# Reshaping a minibinder against a nuclear pore complex subunit

The target was a protein annotated as a nuclear pore complex subunit from a Bacteroidota bacterium, possibly a single domain of it.

Target sequence: MDNLIIESTVKTPEVKLNSNGFLEISGKSIPENSIAFYQPLYAWLDNYATNPAAKTELKISLEYFNTSSSKCLLDVLRKLDVLNKSGKSSVSVTWYYEDGDDDMLEAGDDYKSLVPLPFSFMKV

Starting binder sequence: MVTEEDVEYVRRMAEEMDEFLDDPPDDEDRKLFFKALRLLLLFLAMYDYIEESDSDEEDEEALDRLYDKAQDAVAEALERRRRKESQ

This is the structural model for those sequences.
Amino acid sequence: MDNLIIESTVKTPEVKLNSNGFLEISGKSIPENSIAFYQPLYAWLDNYATNPAAKTELKISLEYFNTSSSKCLLDVLRKLDVLNKSGKSSVSVTWYYEDGDDDMLEAGDDYKSLVPLPFSFMKV
Amino acid sequence: MVTEEDVEYVRRMAEEMDEFLDDPPDDEDRKLFFKALRLLLLFLAMYDYIEESDSDEEDEEALDRLYDKAQDAVAEALERRRRKESQ
Repeated sequence: MDNLIIESTVKTPEVKLNSNGFLEISGKSIPENSIAFYQPLYAWLDNYATNPAAKTELKISLEYFNTSSSKCLLDVLRKLDVLNKSGKSSVSVTWYYEDGDDDMLEAGDDYKSLVPLPFSFMKV
Repeated sequence: MVTEEDVEYVRRMAEEMDEFLDDPPDDEDRKLFFKALRLLLLFLAMYDYIEESDSDEEDEEALDRLYDKAQDAVAEALERRRRKESQ
């Protein structure tokens, strides 16, 4: 299957979803229509889950995200949770946050508490 | 256990926090209302997921914890507003 590559803009993150299992969402996520922005990620993940890599590693490195992106990000994580529970792929998440950004660290911890995926936190 | 009344409370509070974010008094208020709104919306998303899927006990426990955390955030935001209105 093809990789999903979305270049960042002032309002939307860079997205790199690679069929080899390396997944990345980075930058700022304040899209005017979060559902429309994240829909390609959902479609890609649904297809990827039919024949995934043995290991799936998601890097989340967001400087900021708006409240509508919060739901969309949870949906990404829930699709990965389904994949992990299926046994087809070992899924892990690395949540990056800037030193001193307590709000972003707390947000990552909130997601860790909502999905039973292994989370690692990396200060940048 | 989360009840239908709890879900309606969360919907009302999310609308109220969203209205405050349209015209926040200062940056500290904006941060508190934003955090409260984020947690309320995550609660609603998690609730919808549990209703639509074969959820397990851990999902329902996570929803309960999220509800408590959202209520704490709302209480903090509303308490700050009350103090400013008294000044």

All structures and outcomes here were computed, and none was tested experimentally.

## 1. K35Y

In this model, K35Y appeared to leave the binder worse at binding the target. Binder Lys35, on helix 2, had formed a salt bridge with target Glu106. Tyrosine instead hydrogen-bonded to that glutamate and lay against it. Binder Lys31 gained a salt bridge to target Asp103, but this apparently did not make up for the lost charge pair.

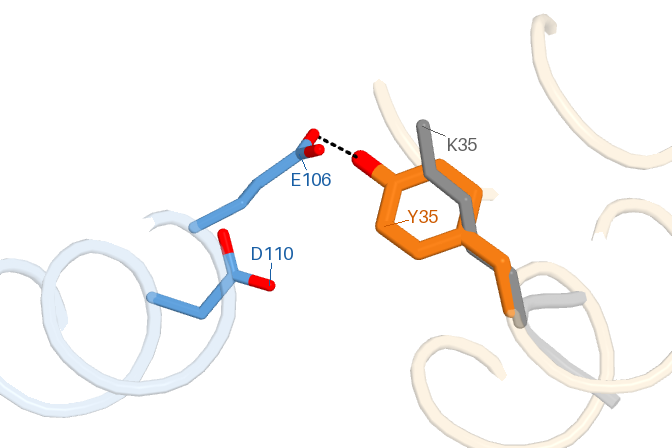
K35Y beside target Glu106 and Asp110, with the old side chain gray, the new one orange and target residues blue. Throughout, dashed lines are the polar contacts of just the one model drawn; a bond that most other predictions lack is treated as absent in the text.

## 2. Y49I

The binder was changed by Y49I, with no net effect on predicted binding. Binder Tyr49, on helix 2, had rested against target Arg78, and isoleucine touched both Arg78 and Leu74. Binder Met46 also reached Leu74, while binder Phe34 and Arg38 lost contact with target Asn66 and Ser70, respectively. Gains and losses may have cancelled, and the start remained the running best.

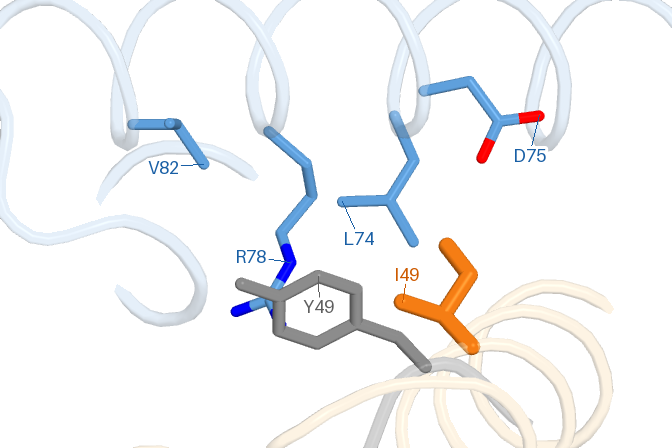
Y49I with target Leu74, Asp75, Arg78 and Val82.

## 3. R38K

R38K rendered the binder less potent in the prediction. Binder Arg38, on helix 2, had paired with target Asp110 and touched Ser70 and Ala107. Lysine keeps the charge but has less reach and fewer hydrogen-bond donors. That may have mattered here, though the candidate could not be placed reliably on the target.

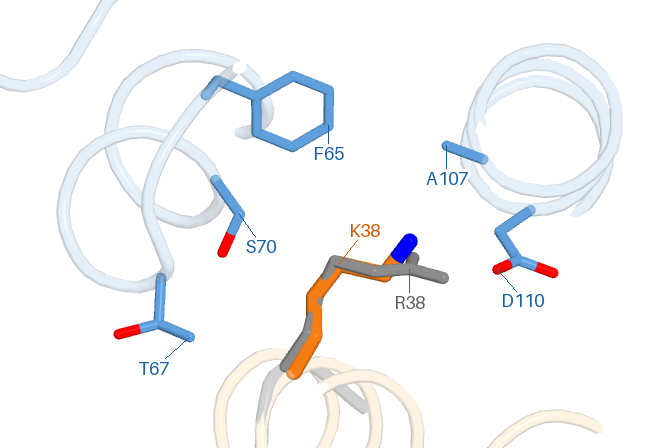
R38K with target Phe65, Thr67, Ser70, Ala107 and Asp110.

## 4. L42T

With L42T, the binder's modelled hold on the target loosened sharply. Binder Leu42, on helix 2, had nestled against target Leu74 and Tyr111. No dependable structure emerged, but a smaller, more polar threonine would probably cover this hydrophobic patch poorly.

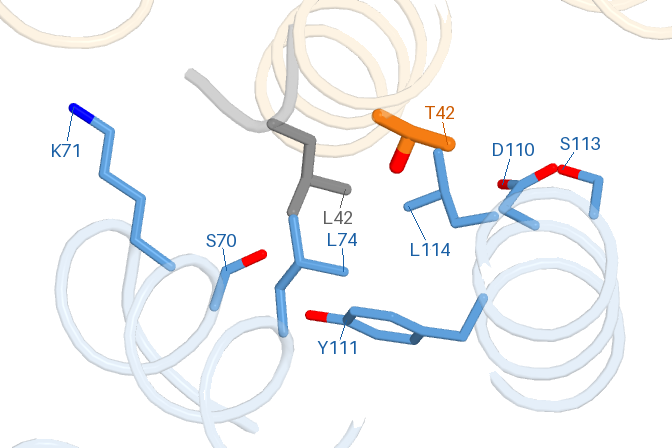
L42T amid target residues including Leu74, Tyr111 and Leu114.

## 5. A45V

The change was A45V, and the computed hold was looser. Binder Ala45, on helix 2, had sat against target Lys71. Valine's position was uncertain, but its branched side chain may have crowded this spot, and it also suits helices less well than alanine.

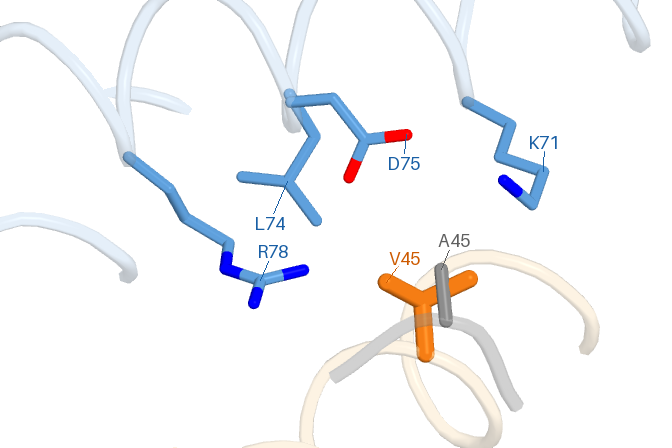
A45V with target Lys71, Leu74, Asp75 and Arg78.

## 6. L37F

L37F was evaluated for its effect on binding, and the prediction was unfavorable. Binder Leu37, on helix 2, had leaned on target Thr67, a loop residue. A rigid ring might fit there less easily, although the new complex was too uncertain to show this.

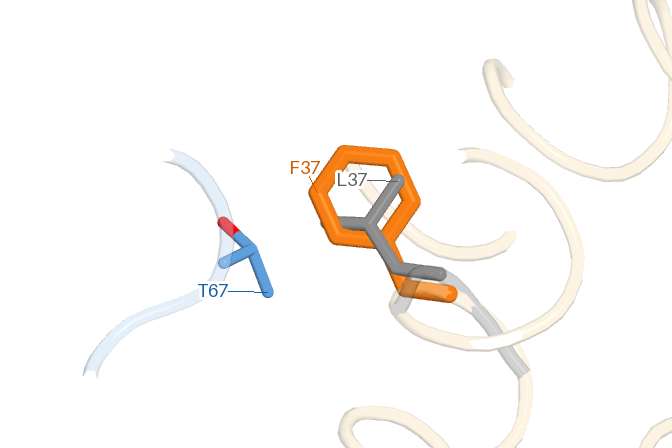
L37F beside target Thr67.

## 7. L37S+A45Y

In this model, L37S+A45Y appeared to make binding worse. Serine shortened the binder side chain that had met target Thr67, while tyrosine added bulk where alanine had met target Lys71. Neither could be located with confidence, and either could have caused the decline.

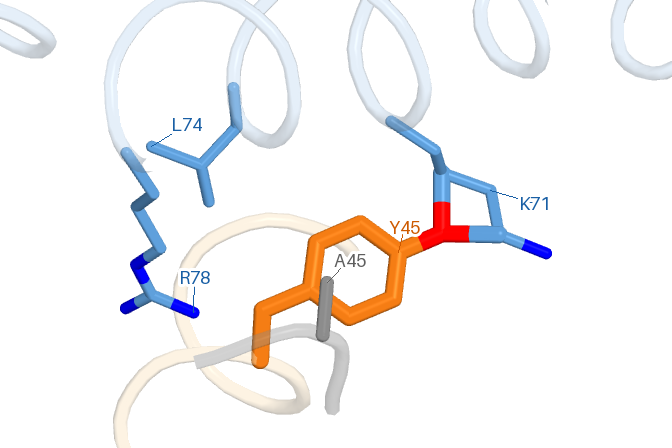
A45Y with target Lys71, Leu74 and Arg78.

## 8. Y9R+F20K

The binder was changed by Y9R+F20K, and predicted binding was enhanced. Both positions lay on binder helix 1, with no steady target contact before or after, so contacts did not explain the gain. Both substitutions swapped an aromatic ring for a positive charge, and neither was tried alone. This candidate became the running best.

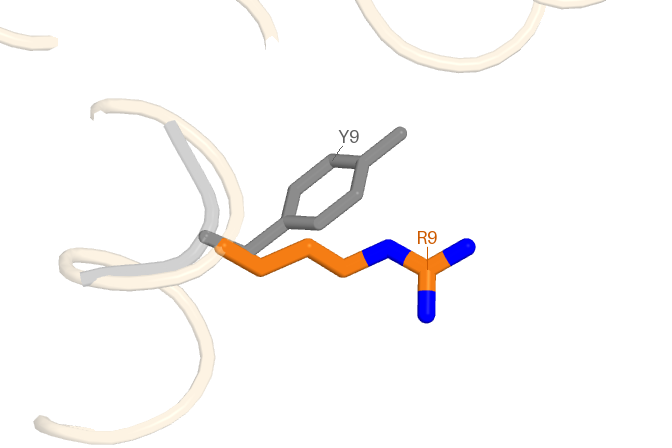
Y9R, with no target residue near enough to be drawn.

## 9. K35R+E58D

K35R+E58D rendered the binder neither more nor less potent in the model. Binder Arg35 kept lysine's salt bridge to target Glu106 and added Asp110. On binder helix 3, Glu58 had grazed target Pro116, whereas Asp58 paired with target Lys85. Binder Lys31 also paired with target Asp103, and binder Leu42 met target Ser70. Exposed salt bridges compete with water, which may be why these additions brought no benefit. The substitutions were not kept.

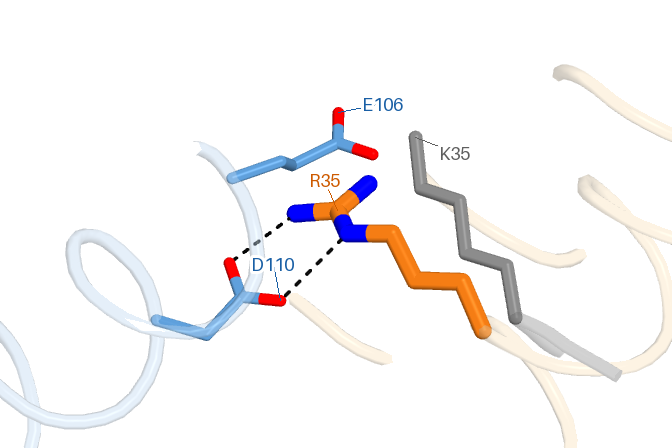
K35R beside target Glu106 and Asp110.

## 10. Y49V

With Y49V, the predicted hold loosened. In the running best, binder Tyr49 lay along target Arg78 and hydrogen-bonded to it, whereas valine only brushed it. Isoleucine also lacks a hydroxyl and had been tolerated earlier, so lost reach seemed a likelier cause than the hydrogen bond alone.

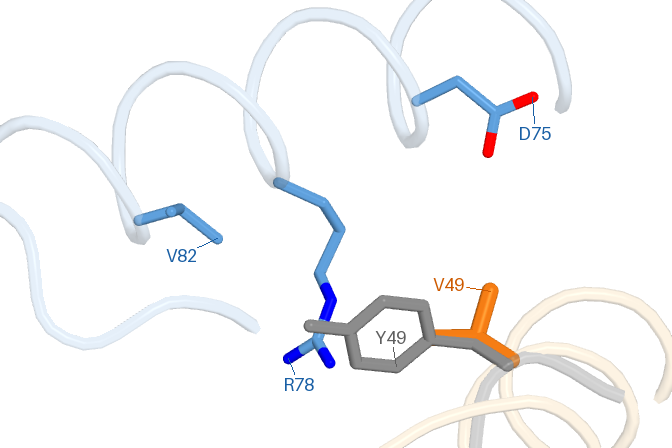
Y49V with target Asp75, Arg78 and Val82.

## 11. L41F+A45V

The change was L41F+A45V, and the modelled hold was far looser. Binder Leu41 had skimmed target Thr67, and binder Ala45 had abutted target Lys71. Enlarging side chains on neighboring turns of helix 2 may have pushed the surfaces apart, but no trustworthy arrangement emerged. A45V had already hurt on its own, and the share due to L41F was unknown.

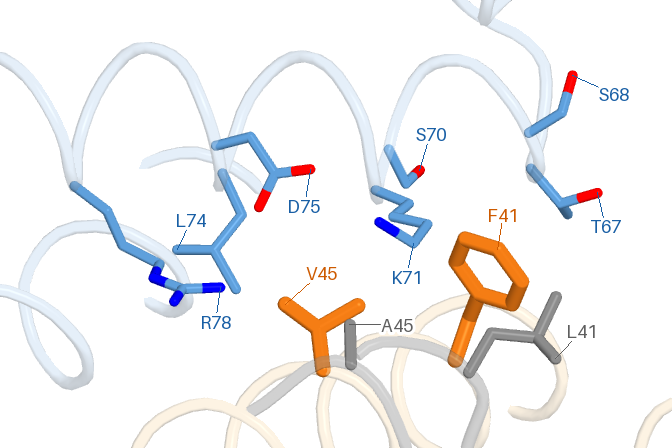
L41F+A45V amid target residues including Thr67, Lys71 and Leu74.

## 12. R38E

R38E was evaluated next, and the computed effect on binding was unfavorable. Binder Arg38 had touched target Phe65 and Ala107 and formed a salt bridge with Asp110. Glutamate put a negative charge near that aspartate, probably causing repulsion, and binder Lys35 lost its bridge to target Glu106. New contacts from binder Lys31 to target Asp103 and binder Leu42 to target Leu114 did not compensate.

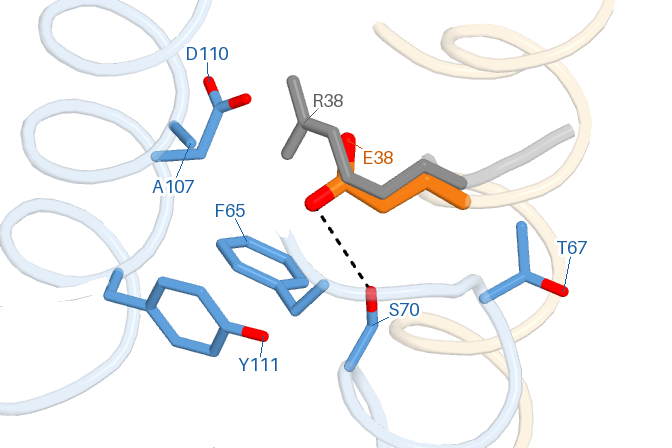
R38E amid target residues including Phe65, Ala107 and Asp110.

## 13. K31Q+K69R

In this model, K31Q+K69R appeared to leave the binder far worse at binding. Binder Lys31, on helix 2, had only just reached target Asp103, and binder Lys69, on helix 3, had paired with target Asp110. One substitution removed a positive charge near an acidic surface, and the other reshaped one. Their effects could not be separated, and the new contacts were unresolved.

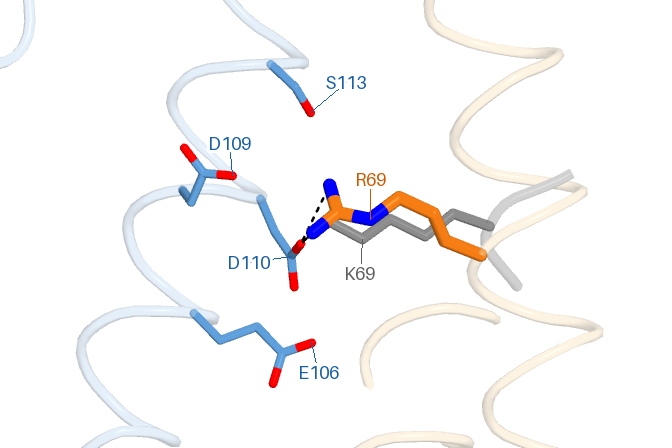
K69R with target Glu106, Asp109, Asp110 and Ser113.

## 14. Y49I+D59Q

The binder was changed by Y49I+D59Q, and a large predicted impairment followed. Binder Ile49 still touched target Arg78 but lacked tyrosine's hydrogen bond. Binder Asp59, on helix 3, had formed a salt bridge with the same arginine, while Gln59 made no lasting contact. Y49I alone had been neutral in the starting design, which suggested that the damage came from losing the salt bridge, or both polar interactions together.

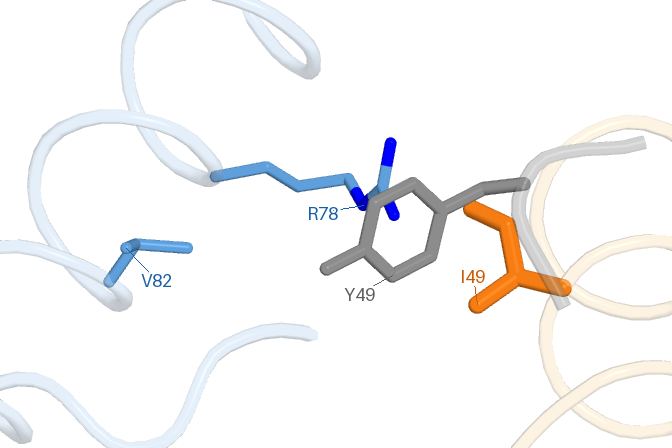
Y49I beside target Arg78 and Val82.

## 15. K31R

K31R rendered the binder more potent in the prediction. Where binder Lys31 had made only glancing contact with target Asp103, arginine settled against it and formed a salt bridge. Its longer reach and broad charged tip probably suited that carboxylate. K31R joined Y9R+F20K in the running best.

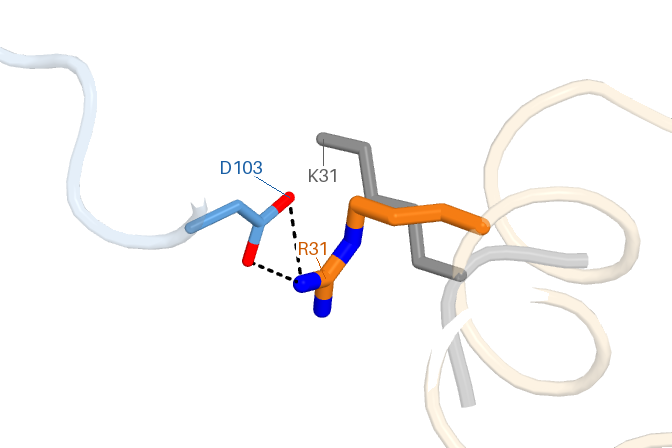
K31R beside target Asp103.

## 16. F34I+R38K

With F34I+R38K, the modelled hold tightened. Binder Phe34, on helix 2, had covered target loop residues Tyr64, Asn66 and Thr67, while isoleucine merely grazed Tyr64 and Thr67. Binder Lys38 gave up arginine's bridge to target Asp110, hydrogen-bonded to the backbone of target Phe65 and lay along Phe65, Asn66 and Thr67. Binder Lys69 gained close contact with target Asp110.

R38K alone had hurt the starting design. The smaller residue at 34 may have opened the loop to lysine, although the substitutions kept in between could also have mattered. The pair was carried forward.

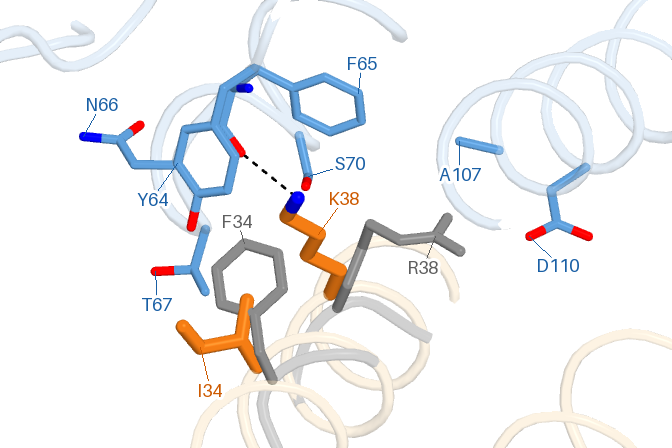
F34I+R38K amid target residues including Tyr64, Phe65, Asn66, Thr67 and Asp110.

## 17. M46Y+Y49I

The change was M46Y+Y49I, and the expected hold was far looser. On binder helix 2, position 46 kept its contact with target Leu114, position 49 kept target Arg78, and both added target Leu74. Binder Pro24 reached target Tyr64, while binder Lys69 no longer nestled against target Asp110. These contacts did not explain so large a drop, though tyrosine may have been too bulky at 46.

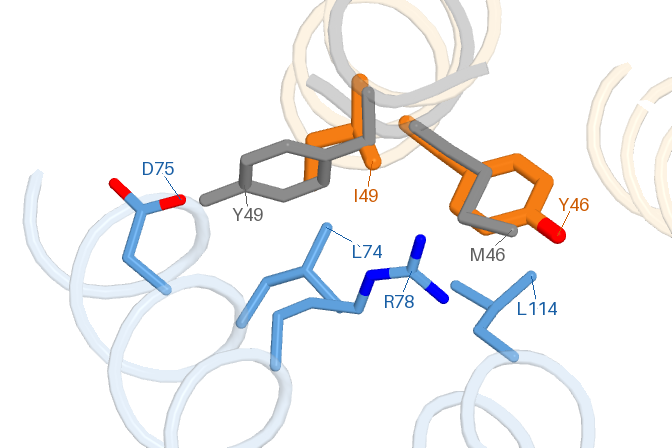
M46Y+Y49I with target Leu74, Asp75, Arg78 and Leu114.

## 18. L39M

L39M was evaluated for its effect on binding, and the model's call was unfavorable. Binder Leu39, on helix 2, had lightly touched target Asp110. Methionine brushed both Asp110 and Glu106, and binder Met46 gained contact with target Arg78. These small shifts offered no clear explanation, and L39M was not kept.

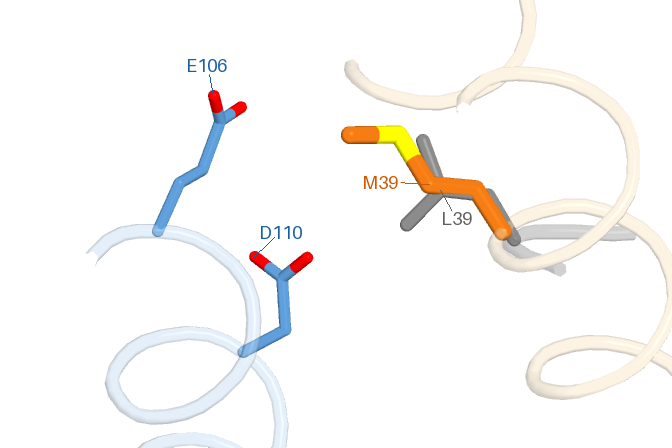
L39M beside target Glu106 and Asp110.

## What this target wants from a binder

The best design carried Y9R+F20K+K31R+F34I+R38K. It was predicted to bind far better than the start, with a confidently modelled interface.

Final binder sequence: MVTEEDVERVRRMAEEMDEKLDDPPDDEDRRLFIKALKLLLLFLAMYDYIEESDSDEEDEEALDRLYDKAQDAVAEALERRRRKESQ

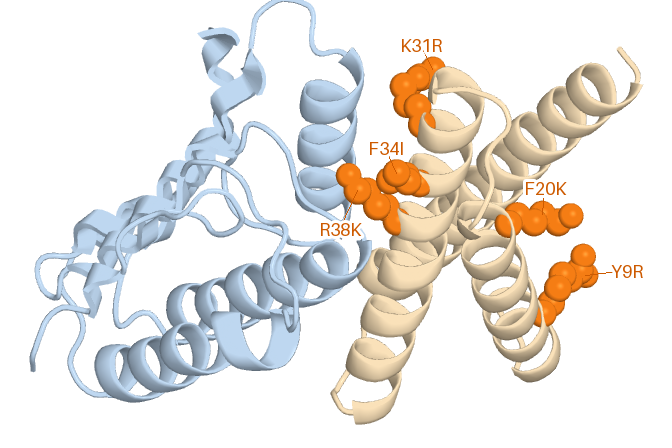
The final complex, with the target pale blue, the binder pale orange and side chains that differ from the start as orange spheres.

The predictions favored a hydrophobic center, with binder Leu42 against target Leu74, Tyr111 and Leu114, and binder Met46 and Leu66 also on Leu114. Beside it, they favored a small binder Ala45 against target Lys71, and binder Leu37 and Leu41 against target Thr67.

Around that center, they favored complementary charges. The target's acidic Asp103, Glu106 and Asp110 were met by binder Arg31, Lys35 and Lys69. Target Arg78 suited a side chain with enough reach at binder position 49, such as tyrosine, and probably an acid at 59. The target loop around Phe65 suited binder Lys38 when it came with Ile34. Binder Arg9 and Lys20 helped as a pair, without steady target contact.

The predictions argued against a small polar residue at binder position 42, extra bulk at 45, phenylalanine at 37, methionine at 39, valine at 49, a negative charge at 38 and loss of the positive charge at 35. L41F, M46Y, D59Q, K31Q and K69R fared badly in combinations but were never isolated. Extra contacts alone did not guarantee better predicted binding, and a substitution that hurt in one setting could be part of a gain in another.